Designing a minibinder against a PspA-associated domain

The target is a PspA-associated domain-containing protein from Actinomycetota, and the sequence used may represent a single domain of it.

Target sequence: MIVRISGEGQWELPDDALPEFNELDRQIESAVRAQDATGLGLALRELDARVRRQGVAIDDDDLRDSDLIIPGPDSSLQDVATMLASDDRPDGLFPG

The starting binder has 82 residues: MKKLSEEGEKVMLENVEKIKKGEDYLIKELSDGYTLEIRKIGPLTIRVDLFNKEGKAIAAYYFEFDHNGNLIGFTEKVKKLQ

In silico complex, binder last:
């Protein structure tokens, strides 16, 4: 799975990493619903760190499409809310 | 590195604005035979693919916006391999 961190770049993640991201996905959704900017910022920074740690960075000459776009670590509450409102992802940022 | 002509940059920027305003997908042929494909790939992200005269993808560009429509990120990817 190729994940793009908005404004940052792309990483390839193994599918068996998904359960760990589902928990962060729930935290992000909950923070947005509560308008908790501090909690959102913490969750986004952890999301960014996990993607970079568990993924393999996609090179600048690799033009493959992204399967998923996630907010960057400095995204505002309203930017994240806009991304979550997409009909393409009724279950949050990650599939499943 | 310099795969996108001056015309290509102008056409790209004009059509990225159209995609922001509600279009989902545009294809534009340039006078040099190159082609731009402009796609909205997320609520705040537009990807542009550049194809040479042979139809090979040689570059990709990402435009990322905040919820107000301000450009906050730009990424260029260029195919280095022959």
């Amino acid at each position: 799975m190729i994940v793009r961190i908005s404004g940052e770049g792309q990483w390839e993640l193994p599918d068996d990493a998904l359960p760990e991201f589902n928990e962060l996905d729930r935290q992000i959704e909950s923070a947005v619903r509560a308008q908790d900017a501090t909690g959102l910022g913490l969750a986004l920074r952890e999301l960014d760190a996990r993607v970079r740690r568990q993924g393999v960075a996609i090179d600048d000459d690799d033009l493959r499409d992204s399967d998923l776009i996630i907010p960057g670590p400095d995204s505002s509450l309203q930017d994240v809310a806009t991304m979550l409102a997409s009909d393409d992802r009724p279950d949050g940022l990650f599939p499943g | 590195m310099k795969k996108l002509s001056e015309e290509g940059e102008k056409v790209m920027l004009e059509n990225v604005e159209k995609i922001k305003k509600g279009e989902d997908y545009l294809i534009k042929e340039l006078s040099d035979g190159y082609t731009l494909e402009i796609r909205k790939i997320g609520p705040l992200t537009i990807r542009v693919d550049l194809f040479n005269k042979e139809g090979k993808a040689i570059a990709a560009y990402y435009f990322e916006f905040d919820h107000n429509g301000n450009l906050i990120g730009f990424t260029e990817k260029v195919k280095k391999l022959q």

The site on the target comprises the strand residues R4, Q10 and I69, the loop residues S6 and G7, an aspartate-rich loop from I58 to S66, and a helical patch around Q78 to M83. All structures and binding changes described here come from computation, with no laboratory measurement. Each design is made from the incumbent, the best design so far, and is compared with it. Mutations always refer to the binder.

1. With E64D, in the binder's fourth strand, predicted affinity rises. The shorter aspartate keeps the salt bridge to target R4, the packing on S6 and the hydrogen bond to the G7 backbone, and now packs on G7 too. It may simply fit this loop more closely. Although binder K77 loses two hydrogen bonds, this design becomes the incumbent.

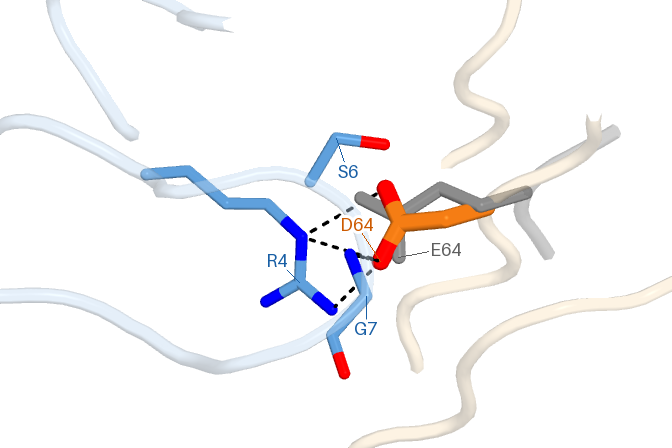
E64D beside target R4, S6 and G7, with the old side chain gray, the new one orange and target residues blue. These views use one predicted model apiece and draw its polar contacts as dashes; the description keeps to bonds found in a majority of the models.

2. A60Y, in the same strand, underperforms by a wide margin in silico. The alanine only grazes target L63, whereas the tyrosine packs on target D60 and hydrogen-bonds to D61, with the binder in a different pose. The original arrangement probably has no room for the ring.

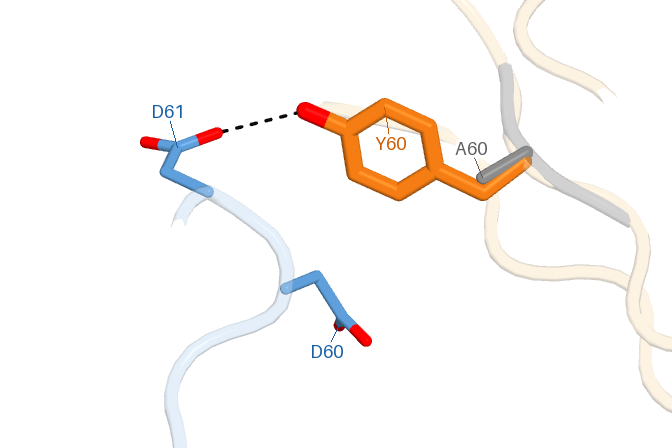
A60Y near target D60 and D61, with the old binder laid onto the new pose.

3. Predicted affinity falls sharply with Y62R, also in the fourth strand. The tyrosine packs on target R4 and Q10 and hydrogen-bonds to Q10 and S66; with arginine, no reliable binding arrangement emerges. A flexible cation is plausibly a poor substitute for a flat ring, especially beside the target's positive R4.

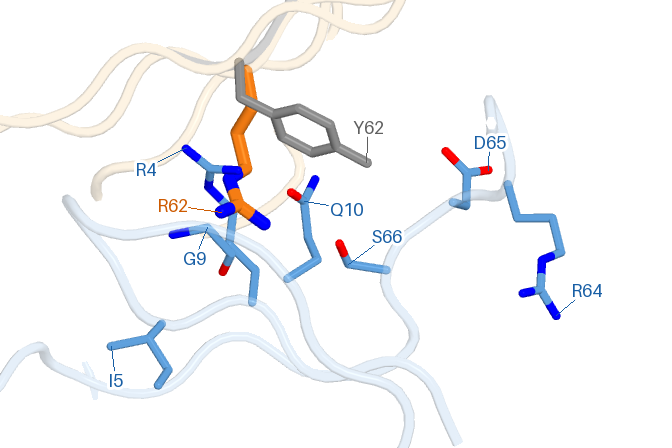
Y62R laid onto the earlier design's pose, near target R4, Q10 and S66.

4. I41N+D66T+H67L greatly underperforms in silico. In the incumbent, the second strand's I41 packs on target I69, while the loop residues D66 and H67 face the helix: D66 skims target D79, and H67 packs on Q78 and hydrogen-bonds to D79. The variant cannot be placed with confidence. A polar residue against I69 or the loss of histidine's polar ring could be responsible, but the effects are inseparable.

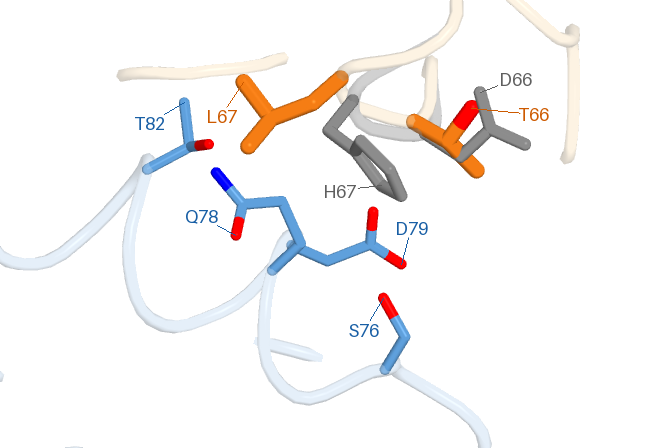
H67L and D66T laid onto the earlier design's pose, near target Q78 and D79.

5. The loop mutation A57W brings a steep fall in predicted affinity. Alanine makes only slight contact with target L63, and the tryptophan variant has no dependable pose. The indole may be too bulky for the available space.

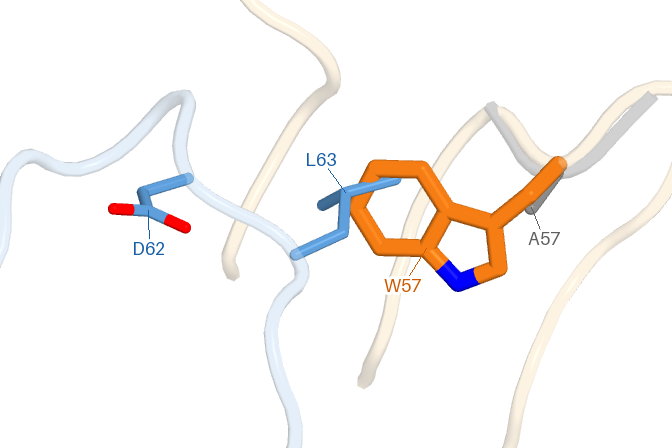
A57W laid onto the earlier design's pose, near target D62 and L63.

6. A57L+K77R+V78N outperforms the incumbent in silico and replaces it. Binder L57 packs on target L63, a hydrophobic contact that alanine hardly makes. In the fifth strand, R77 retains lysine's packing on target D60 and hydrogen bonds to the I58 and D59 backbone. It adds a salt bridge to D60, packing on I58 and a hydrogen bond to Q10, as suits a guanidinium group with several donors. Binder N78 keeps valine's backbone pairing with target D60, while binder Y62 loses its bond to S66. No one mutation can take the credit.

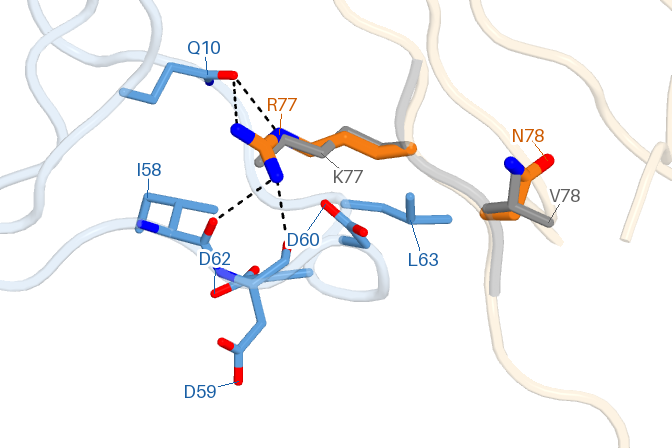
K77R and V78N beside target Q10, I58, D59 and D60.

7. A60Y, tried on the new incumbent, again makes predicted affinity fall steeply. The alanine still lies at the edge of target L63, and this time the tyrosine variant yields no trustworthy pose. Similar outcomes in two backgrounds suggest that space here is tight.

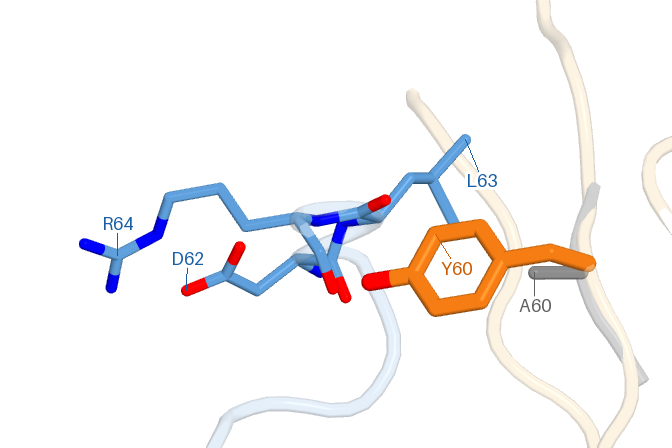
A60Y laid onto the earlier design's pose, near target D62, L63 and R64.

8. R47N, in the third strand, underperforms heavily in silico. The arginine packs on target D65, forms a salt bridge with it and hydrogen-bonds to the backbone of L63 and R64. With asparagine the binder has no well-defined placement, probably because a short, neutral side chain lacks the reach and charge to hold this acidic loop.

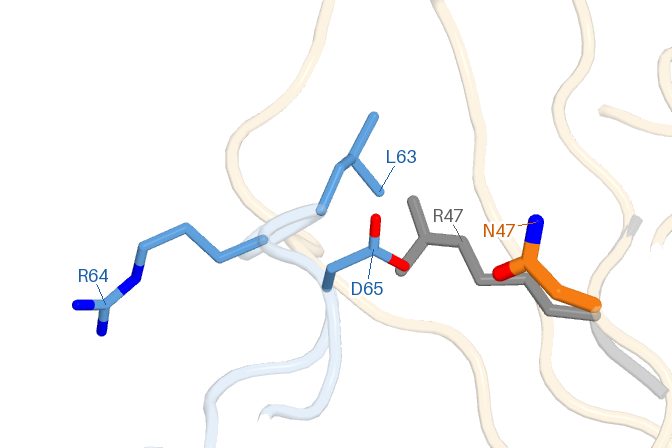
R47N laid onto the earlier design's pose, near target L63, R64 and D65.

9. Predicted affinity rises with I41V, which is carried forward. Valine is one carbon smaller and still packs on target I69. Elsewhere, binder Y62 gains hydrogen bonds to the side chain and backbone of target S66, binder P43 eases away from S86, and binder D49 approaches the like-charged D65. The smaller residue may let the sheet settle slightly differently.

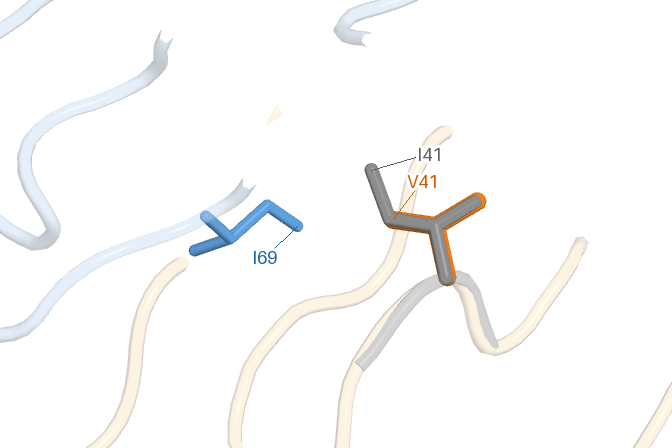
I41V beside target I69.

10. R77V causes a large fall in predicted affinity. Valine packs on target D62 and L63, but gives up arginine's salt bridge to D60 and its hydrogen bonds to Q10, I58 and D59. Hydrophobic contact apparently cannot replace this polar network.

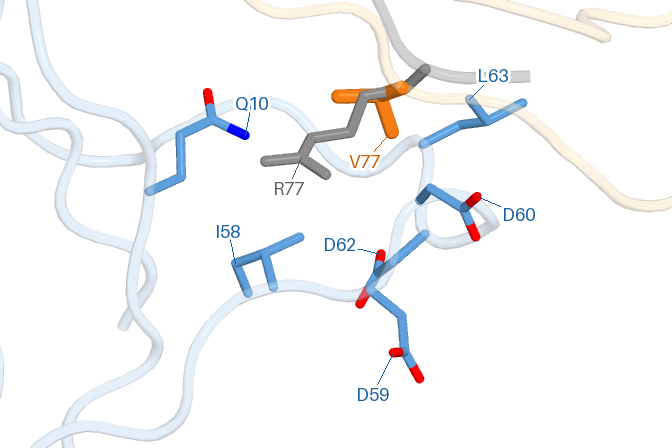
R77V among target Q10, I58, D59, D60, D62 and L63.

11. In silico, D66E+N78S+K79V underperforms markedly. Each new residue behaves much like the old: binder E66 brushes target D79, S78 pairs with the target D60 backbone, and the loop residue V79 packs on target L63. Binder Y62 loses its bonds to S66, and H67 gains one to Q78. Removing a positive charge near the acidic loop may matter, but the contacts do not explain so large a drop.

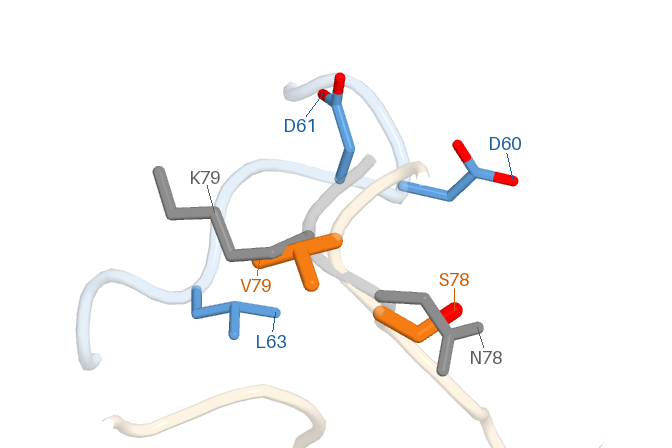
N78S and K79V near target D60, D61 and L63.

12. With R39K+R47M+F74Q, predicted affinity falls far below the incumbent's. Binder R39, in the second strand, and R47 both lose their salt bridges to target D65, and the pose changes. K39 now packs on target T82, which M47 just reaches. In the fifth strand, F74 only grazes target R4, whereas Q74 uses its backbone to hydrogen-bond to S66. Losing R47 is a likely contributor, given design 8.

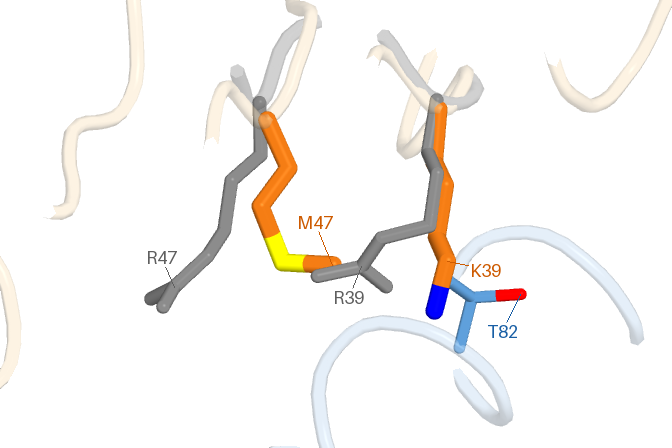
R47M and R39K near target T82, with the old binder laid onto the new pose.

13. H67K+R77K+N78I substantially underperforms in silico. Binder K67 keeps the packing on target Q78 and the backbone bond to D79, but loses histidine's side-chain bond. K77 hydrogen-bonds to target Q10 and the D59 and D62 backbone and packs on L63, yet lacks the D60 salt bridge and the I58 contacts. Binder I78 preserves the backbone pairing. The losses at 67 and 77 may both count.

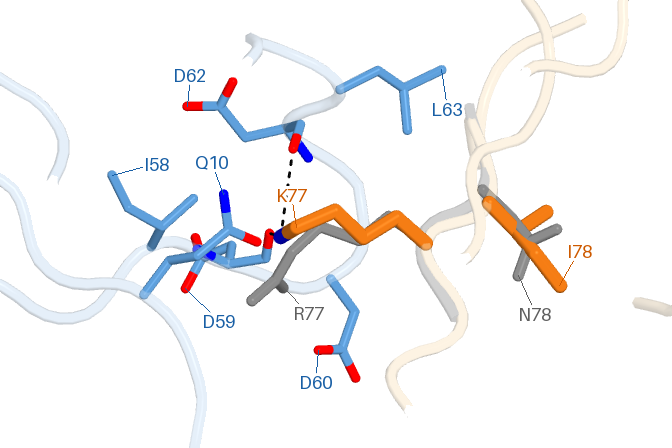
R77K and N78I near target Q10, I58, D59, D60 and D62.

14. Predicted affinity falls with D64E+H67F+R77K. Binder E64 keeps the salt bridge to target R4 but stops packing on G7. F67 packs on target Q78 and D79 without a side-chain hydrogen bond. K77 again lacks the D60 salt bridge and here misses Q10 too, while binder Y62 releases S66. Only the cost of glutamate has separate support, from design 1.

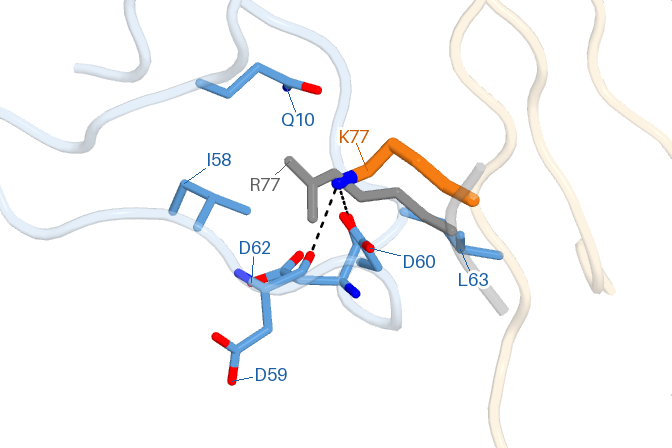
R77K near target Q10, I58, D59, D60, D62 and L63.

15. T45E+D66T+R77Y underperforms the incumbent in silico. In the third strand, E45 keeps threonine's packing on target I69 and adds a hydrogen bond to S6, while binder T66 remains marginal to D79. Y77 packs on target Q10, D59 and D60 but makes none of arginine's polar bonds. Binder V41 also leaves I69. New packing by binder L44 on M83 and I72 on G7 apparently does not compensate.

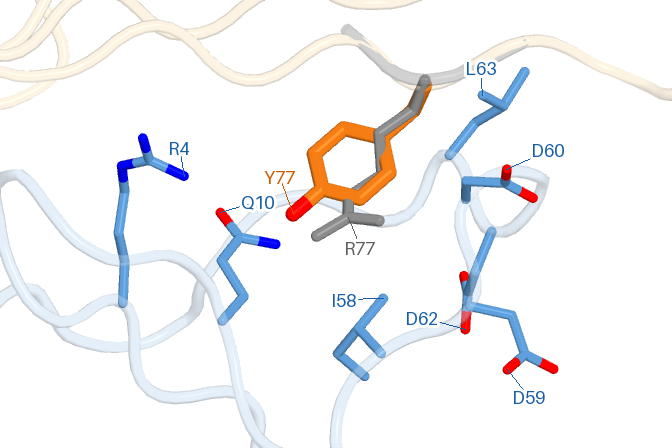
R77Y near target Q10, I58, D59 and D60.

16. P43I, in a loop, makes predicted affinity fall. Isoleucine packs on target T82, M83 and S86, which proline only brushes, but binder L44 loses contact with target D79 and R77 loses its salt bridge to D60. Proline may hold the loop in a shape that suits the wider interface.

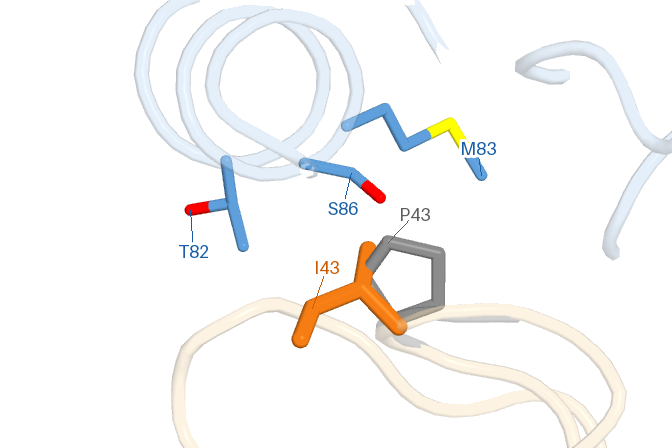
P43I beside target T82, M83 and S86.

The best design overall is design 9, which carries I41V+A57L+E64D+K77R+V78N. It has a confidently modelled interface and far outperforms the starting binder in silico.

Final sequence: MKKLSEEGEKVMLENVEKIKKGEDYLIKELSDGYTLEIRKVGPLTIRVDLFNKEGKLIAAYYFDFDHNGNLIGFTERNKKLQ

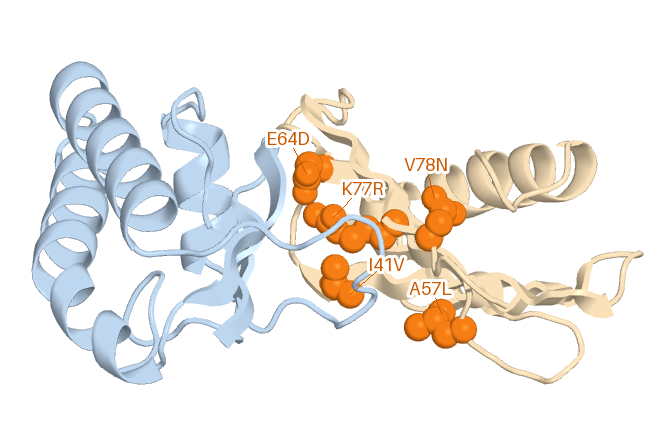
The final complex, with the target pale blue, the binder pale orange and side chains that differ from the start shown as orange spheres.

For this target, the predictions favor long, positively charged hydrogen-bond donors facing the acidic loop. Binder R47, accompanied by R39, engages target D65, and binder R77 links target Q10 to I58, D59 and D60. Binder position 78 pairs with the same loop through its backbone, whichever of the tested side chains it bears. Around target R4, the preferred residues are tyrosine at binder position 62 and a short acid at 64.

Modest hydrophobic side chains appear to suit the target's exposed aliphatic residues, with binder V41 on I69 and binder L57 on L63. At the target helix, the best design keeps binder P43, L44 and H67, although the histidine is only ever replaced alongside other mutations. The predictions disfavor tryptophan at binder position 57, tyrosine at 60, arginine at 62, isoleucine at 43, and giving up the arginines at 47 and 77.